# Reshaping a nanobody against OmpA/MotB

The target is OmpA/MotB from Marinobacter sp. ELB17.

Target sequence: MLADALKSFPDHLISIQGHSDSRSIAPALQSLYPTNWELSASRAASAVRVLREAGIDPSRMQAVGFADARPLVKEIDTVSRRKNRRIEVLLYPSQFKIKAYRPGGREPAR

Starting nanobody, numbered sequentially along the chain: EVQLVESGGGLVQAGGSLRLSCVASGIDYDLDGMAWYRQPPGNERDWVATILFDKTSYADSVKGRFTVSRDNAKNTLYLQMNSLEPEDTATYYCWDYYDDIWGQGTLVTVSS

A model of the two together, with the target as the first chain:
């Protein structure tokens, strides 16, 4: 189970990255998700909620949408579009420093 | 291969209720983006309701009377139709947004 595997790496941060295919949002869906940006971010958020219910510490996770900006394959048919509609999971060590942005302030020095 | 099969249609008196089901097969991903449409006799197919992830949306003509829901364990989309009116008479279709696939339809007839 993916959640069990993620628990085996407690010192890693988890980026849950949602992707869409290249089709414009159908009119039936536009009131909920106007663009592929909202759609892909919501796909990632749904996956985060599933992992949280499975016991993954939410402080380790982020949900990121990429819309159709990072296709896995060129879209020529239904099968290729399915490949692009996906979640990718990136693990990276939490030891990396993250610079904080402060409203009205300068970026901290390196 | 994705296939959608609707059921639950039939004849019902005005003011009655029906629950339609749409069973999906051949799906290897979540049924996150689904909708119900209906086609009244001699008319175009009209949007009824959408479910995408945790959000639902409804046509004005059915708000408060119809509820879309899904059971991911059974790969089934539902449409609960209450307070039915003769104007709700139509063939009801489920639609899969991701593969642009339609079911065969189930006929609902509401008599006065």
């Amino acid at each position: 189970m993916l959640a069990d595997a993620l628990k085996s790496f407690p010192d890693h941060l988890i980026s849950i990255q949602g992707h869409s295919d290249s089709r414009s949002i159908a009119p039936a869906l536009q009131s909920l998700y106007p663009t592929n940006w909202e759609l892909s971010a919501s796909r990632a958020a749904s996956a985060v909620r599933v992992l949280r219910e499975a016991g993954i510490d939410p402080s380790r996770m982020q949900a990121v949408g990429f819309a159709d900006a990072r296709p896995l394959v060129k879209e020529i048919d239904t099968v290729s579009r399915r490949k692009n509609r996906r979640i990718e999971v990136l693990l990276y060590p939490s030891q990396f420093k993250i610079k904080a942005y402060r409203p009205g302030g300068r970026e901290p020095a390196r | 291969e994705v296939q959608l099969v609707e059921s639950g249609g039939g004849l019902v008196q005005a003011g009655g209720s029906l629950r339609l089901s749409c069973v999906a097969s051949g799906i290897d991903y979540d049924l996150d983006g689904m909708a119900w449409y209906r086609q009244p006799p001699g008319n175009e197919r009209d949007w009824v309701a959408t479910i995408l992830f945790d959000k639902t949306s409804y046509a004005d003509s059915v708000k408060g009377r119809f509820t879309v829901s899904r059971d991911n364990a059974k790969n089934t989309l539902y449409l609960q139709m209450n307070s039915l009116e003769p104007e709700d008479t139509a063939t009801y279709y489920c639609w899969d947004y991701y593969d642009d696939i339609w079911g065969q339809g189930t006929l609902v007839t509401v008599s006065s």

All structures and binding effects here are model predictions, and experiments might show something different.

## Ser57Ala

Does Ser57Ala hurt the nanobody's predicted binding? Yes, it does. In the binder's CDR2 loop, Ser57 hydrogen-bonds to target Ser31 and rests against target Leu32. Alanine lacks the hydroxyl needed for that bond, but the variant has no reliable modelled pose, so this explanation is tentative. The starting design remains the parent sequence.

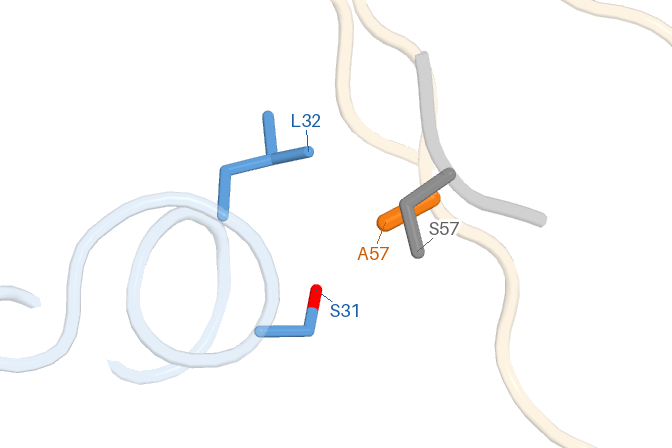
Ser57Ala beside target Ser31 and Leu32, with the old side chain in gray, the new one in orange and target residues in blue. Only one of the repeated predictions is pictured each time, with dashes for its possible hydrogen bonds; only those that persist from model to model count as bonds in the text.

## Leu52Ala

Is Leu52Ala predicted to help, hurt or make no difference? It helps a great deal. Leu52 in CDR2 touches target Leu29, Tyr33 and Leu39. The smaller alanine stays against Tyr33 and adds a backbone hydrogen bond to it. Nearby, binder Thr50 gains packing against target Ala28, and binder Lys55 against target Tyr33.

Leucine looks well suited to such hydrophobic neighbors, but its bulk may keep the loop from settling. Leu52Ala joins the parent sequence.

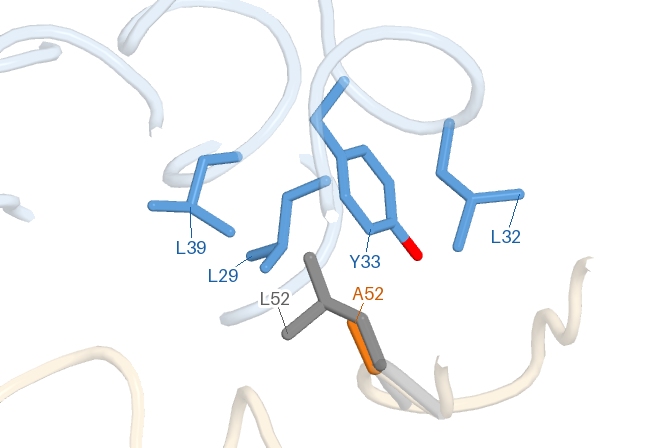
Leu52Ala with target Leu29, Leu32, Tyr33 and Leu39.

## Asp32Ser

How does Asp32Ser rank against the parent sequence in predicted binding? Below it. Neither residue at this CDR1 position holds a steady target contact in this comparison, although binder Trp47 loses touch with target Ala28. The direct contacts do not explain the drop, and Asp32 stays.

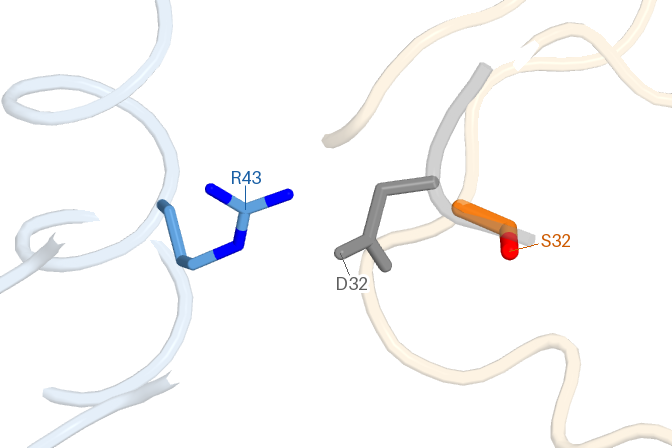
Asp32Ser near target Arg43.

## Asp99Gly

Is predicted binding diminished in the Asp99Gly variant? Yes, it is. Asp99 in CDR3 forms salt bridges with target Arg82 and Arg85, whereas glycine makes no lasting contact. A regained hydrogen bond between binder Ser57 and target Ser31 does not compensate. The arginines appear to favor a negative charge here, and Asp99 is kept.

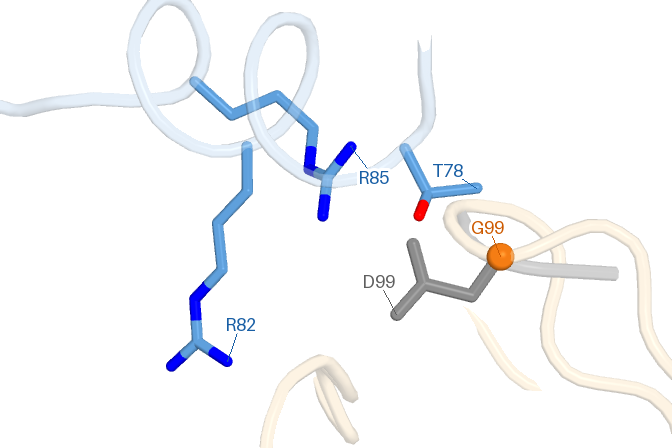
Asp99Gly with target Thr78, Arg82 and Arg85.

## Asp30Asn

Does Asp30Asn hurt binding in the model? No, binding is essentially unchanged. This CDR1 replacement removes a charge while preserving size, and neither residue steadily touches the target, which may be why it matters so little. The parent sequence keeps Asp30.

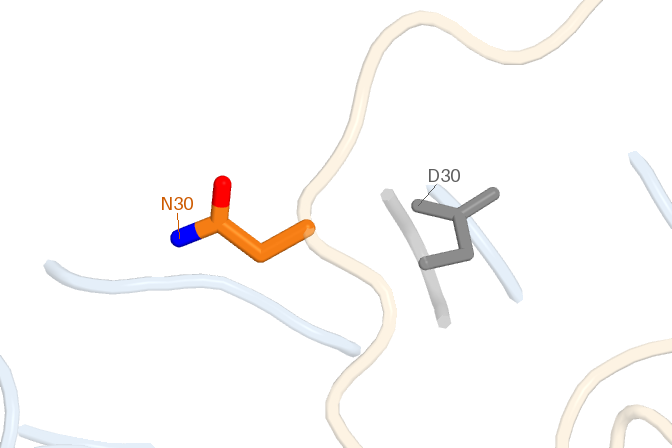
Asp30Asn, with the old binder laid onto the new pose and no target residue close enough to draw.

## Tyr97Asp

Is the computed effect of Tyr97Asp helpful, harmful or neutral? Neutral. Tyr97 in CDR3 makes a backbone hydrogen bond to target Arg23 and lies against target Ile25, Ala26 and Leu29. Aspartate retains the bond and the Leu29 contact.

Binder Trp95 picks up target Ala28, while binder Tyr98 gains contact with target Arg82 and loses its hydrogen bond to target Arg43. The gains and losses may roughly cancel, and Tyr97 stays.

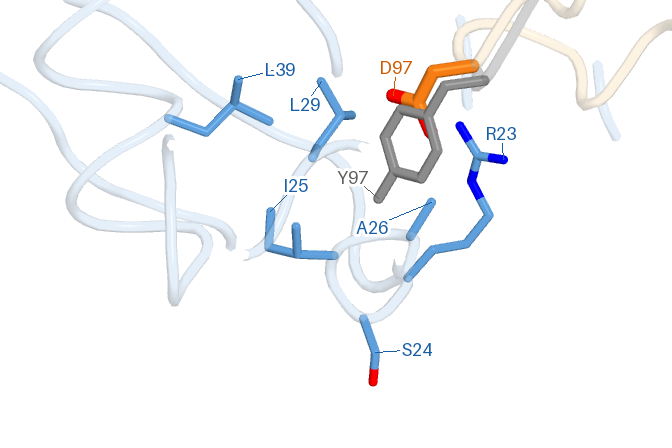
Tyr97Asp with target Arg23, Ile25, Ala26 and Leu29.

## Tyr98Asp

Where does Tyr98Asp place against the parent sequence in modelled binding? Above it. Tyr98 in CDR3 hydrogen-bonds to target Arg43, leans on target Arg85 and makes a backbone hydrogen bond to target Arg23. Aspartate gives up the Arg43 bond, keeps the other contacts, and adds a salt bridge and a backbone hydrogen bond to Arg85.

A small acidic side chain probably complements this arginine-rich surface better than a neutral ring. The parent sequence now carries Leu52Ala/Tyr98Asp.

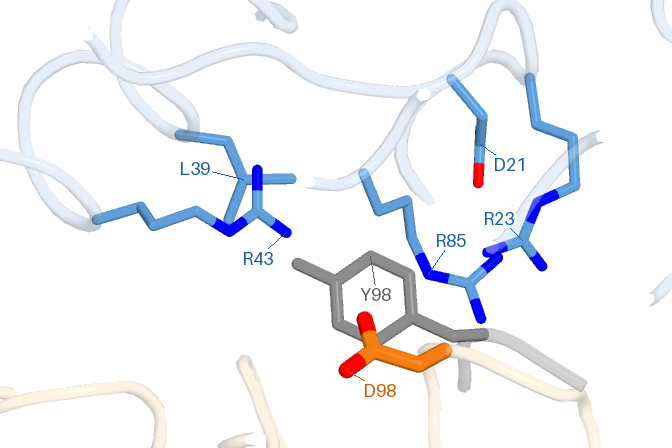
Tyr98Asp with target Asp21, Arg23, Leu39, Arg43 and Arg85.

## Ser57Pro

Is binding expected to weaken with Ser57Pro? Yes, sharply. Ser57 touches target Leu32 in the parent sequence, but the proline variant cannot be placed on the target with confidence. Proline removes the hydroxyl, lacks a backbone amide hydrogen and restricts the chain's shape, any of which could unsettle CDR2. Ser57 is retained.

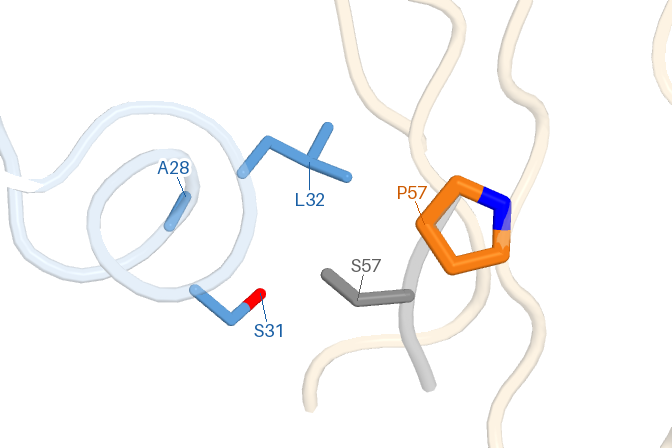
Ser57Pro near target Ala28, Ser31 and Leu32.

## Tyr97Met

Does Tyr97Met hurt predicted binding? Yes, it hurts. Methionine keeps contact with target Leu29 and reaches target Leu39, but loses tyrosine's packing against target Ala26 and the backbone hydrogen bond to target Arg23. Hydrophobic character alone seems insufficient at this position, and the variant is set aside.

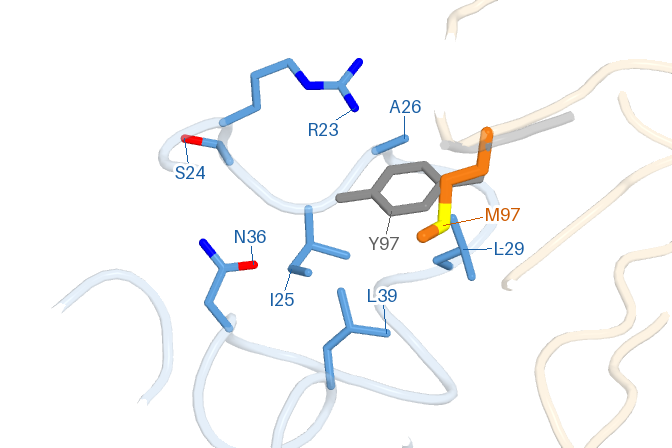
Tyr97Met with target Arg23, Ala26, Leu29 and Leu39.

## Asp99Glu

Does Asp99Glu help, hurt or leave modelled binding alone? It leaves it about the same. Glutamate is longer by one methylene group, yet forms the same salt bridges with target Arg82 and Arg85. Together with the glycine result, this suggests that charge matters more than exact reach. Asp99 stays in the parent sequence.

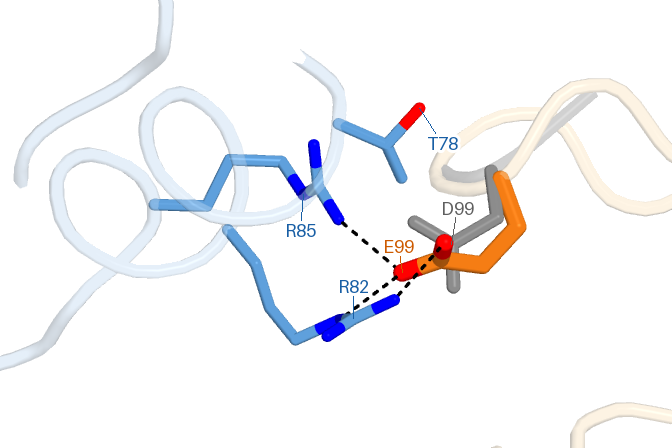
Asp99Glu beside target Thr78, Arg82 and Arg85.

## Asp98Phe

How does Asp98Phe compare with the parent sequence in predicted binding? It ranks lower. Phenylalanine preserves the backbone hydrogen bonds to target Arg23 and Arg85 and touches target Leu39 and Arg85, but it cannot form the salt bridge.

Binder Asp32 also loses the salt bridge it makes to target Arg43 in the current parent sequence, and binder Trp95 loses contact with target Ala26 and Leu29. Aspartate outperforms both tyrosine and phenylalanine at position 98, plausibly through its charge, and is kept.

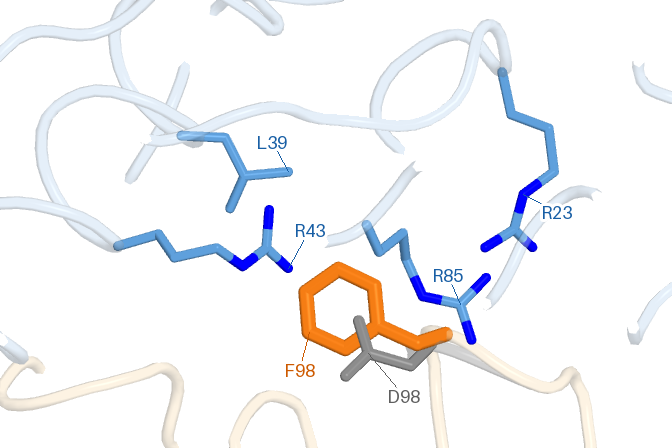
Asp98Phe with target Arg23, Leu39, Arg43 and Arg85.

## Thr50Trp

Is computed binding diminished by Thr50Trp? Yes, greatly. Thr50 in CDR2 hydrogen-bonds to the backbone of target Ala28 and nestles against that residue and target Leu29. With tryptophan, no dependable pose emerges. Its large ring system probably cannot fit where threonine sits so close to the target helix, and Thr50 remains.

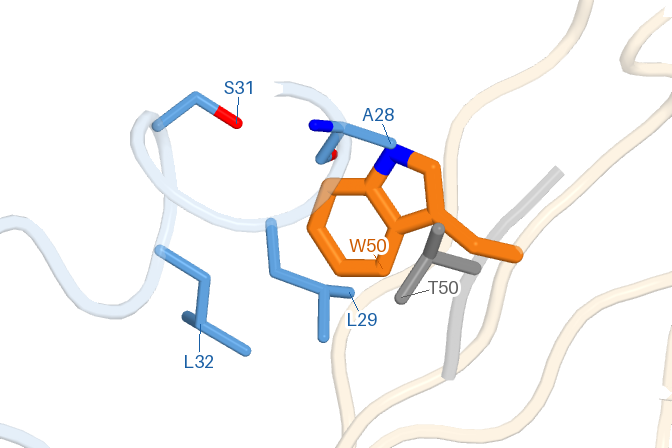
Thr50Trp near target Ala28, Leu29, Ser31 and Leu32.

## Phe53Trp

Is Phe53Trp expected to hurt binding? Yes, it is. Phe53 in CDR2 fits among target Tyr33, Leu39, Ser42, Arg43 and Ser46. Tryptophan keeps only Ser46, and binder Ala52 loses its backbone hydrogen bond to target Tyr33.

A new salt bridge from binder Asp98 to target Arg43 does not make up the difference. The larger ring seems a poorer match for the site, and it is not carried forward.

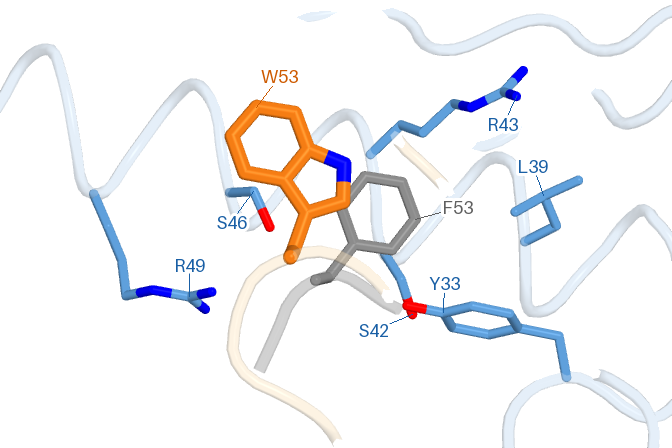
Phe53Trp with target Tyr33, Leu39, Ser42, Arg43 and Ser46.

## Tyr97Ile

Is Tyr97Ile a predicted gain, a loss or neither? A loss. Isoleucine touches target Leu29 but gives up target Ala26 and the backbone hydrogen bond to target Arg23. Binder Thr50 and Trp95 also lose target Leu29, and binder Asp98 loses its backbone bond to target Arg85. A side chain that branches so near the backbone may shift how CDR3 sits. Tyr97 is retained.

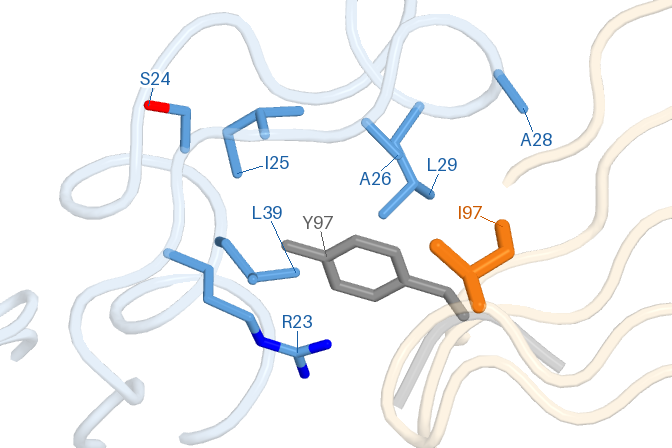
Tyr97Ile beside target Arg23, Ala26, Ala28 and Leu29.

## Ser57Thr

Where does Ser57Thr rank in computed binding? Level with the parent sequence. Threonine rests against target Leu32 just as serine does. Both carry a hydroxyl, unlike the poorer alanine and proline, so that group may matter. The contacts do not settle why, since neither residue holds a steady bond to target Ser31 here. Ser57 stays.

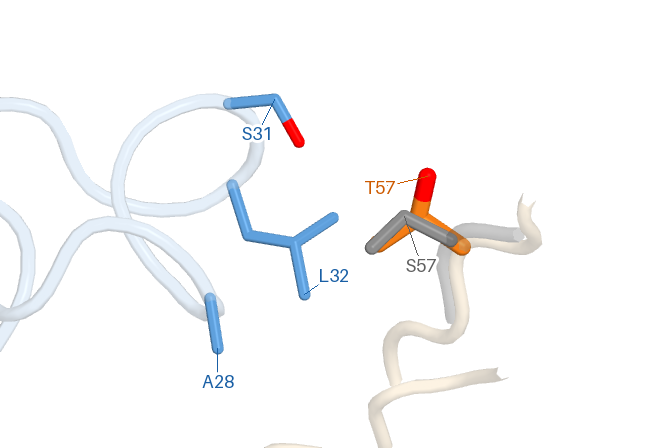
Ser57Thr with target Ala28, Ser31 and Leu32.

## Phe53Ser

Is modelled binding reduced in the Phe53Ser variant? Yes, it is reduced. Serine only grazes target Tyr33, Ser42 and Ser46, and no longer reaches target Leu39 or Arg43. Target Tyr33 also loses its backbone hydrogen bond with binder Ala52 and its contact with binder Lys55.

Target Arg43 gains packing from binder Asp32 and a salt bridge from binder Asp98, without rescuing the variant. Since both a larger and a smaller residue fare worse, phenylalanine appears well sized for the site, and it stays.

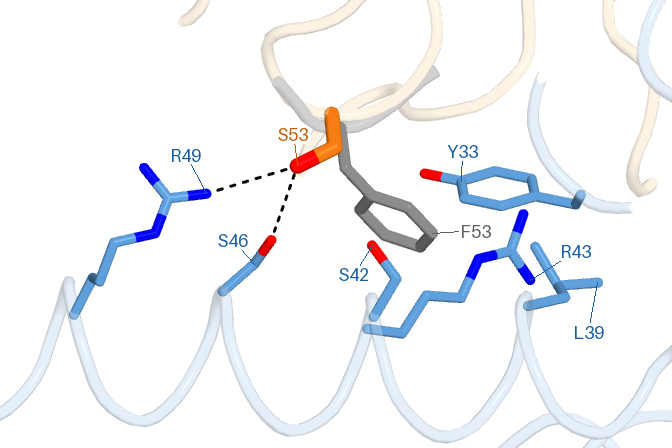
Phe53Ser among target Tyr33, Leu39, Ser42, Arg43 and Ser46.

## Trp95Leu

Does Trp95Leu hurt predicted binding? Yes, badly. Trp95 in CDR3 lies against target Ala26 and Leu29, while leucine finds no steady contact. Binder Thr50 loses its hydrogen bond and packing with target Ala28, and binder Tyr97 loses its backbone bond to target Arg23, although binder Asp100 gains a salt bridge to that arginine.

Losses in both CDR2 and CDR3 suggest that the tryptophan supports the arrangement of the wider interface. Trp95 is kept.

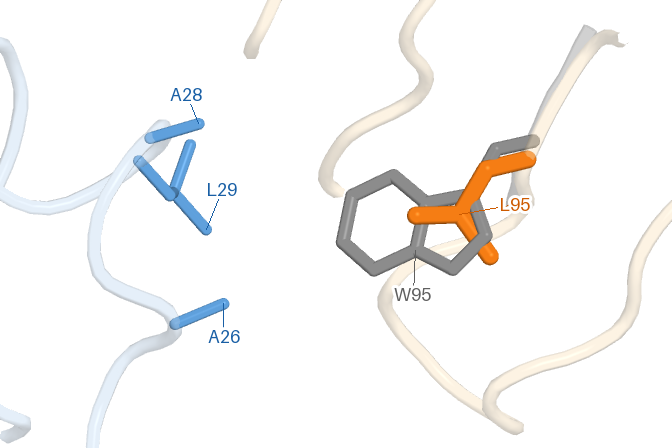
Trp95Leu with target Ala26, Ala28 and Leu29.

## Tyr97Gln

Does Tyr97Gln help, hurt or have no effect on computed binding? It hurts. Glutamine preserves the backbone hydrogen bond to target Arg23 and the contact with target Leu29, but loses target Ala26. Binder Trp47 also parts from target Ala28.

Aspartate makes the same direct contacts without penalty, though in a parent sequence that still has Tyr98, so these contacts do not fully explain the result. Tyr97 remains.

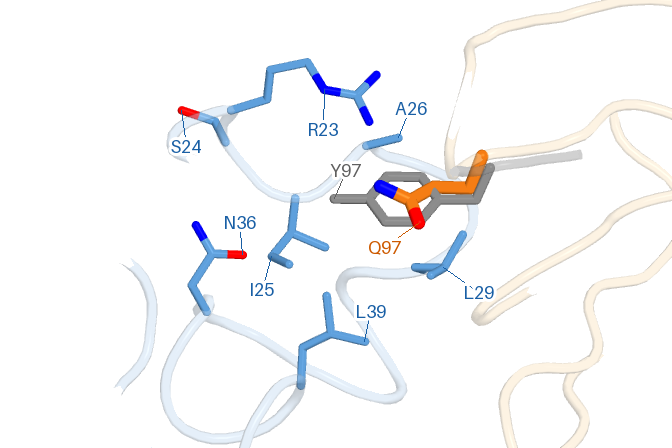
Tyr97Gln near target Arg23, Ala26, Leu29 and Leu39.

## The Leu52Ala/Tyr98Asp design

The best design overall carries Leu52Ala/Tyr98Asp and is predicted to bind far better than the starting nanobody, with a confidently modelled interface.

Final sequence: EVQLVESGGGLVQAGGSLRLSCVASGIDYDLDGMAWYRQPPGNERDWVATIAFDKTSYADSVKGRFTVSRDNAKNTLYLQMNSLEPEDTATYYCWDYDDDIWGQGTLVTVSS

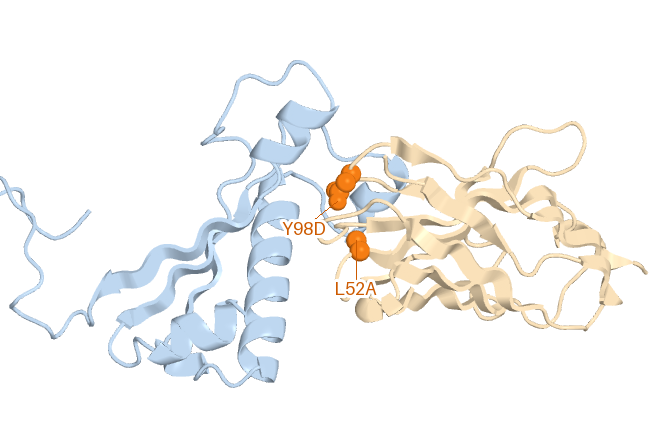
The whole final complex, with the target in pale blue, the binder in pale orange and the Leu52Ala/Tyr98Asp side chains as orange spheres.

## What this target wants from a binder

On the largely hydrophobic surface around target Ala26, Ala28, Leu29, Leu32, Tyr33 and Leu39, the predictions favor carefully matched sizes. The binder does best with compact residues at Thr50 and Ala52, serine or threonine at position 57, and aromatic rings at Phe53 and Trp95. Binder Trp47 and Lys55 add packing, though neither is tested by replacement. At binder position 97, tyrosine beats methionine, isoleucine and glutamine, while aspartate ties with it alongside Tyr98.

Opposite the target's arginines, the predictions favor negative charge. Binder Asp98 pairs with target Arg85, and either aspartate or glutamate at position 99 pairs with target Arg82 and Arg85. In the final complex, binder Asp32 also pairs with target Arg43, binder Tyr29 touches target Arg82, and backbone hydrogen bonds tie CDR3 to target Arg23 and Arg85.

The predictions argue against bulky residues at binder positions 50 and 52, alanine or proline at 57, a much smaller or larger residue at 53, shrinking Trp95, and removing the negative charge at 32, 98 or 99.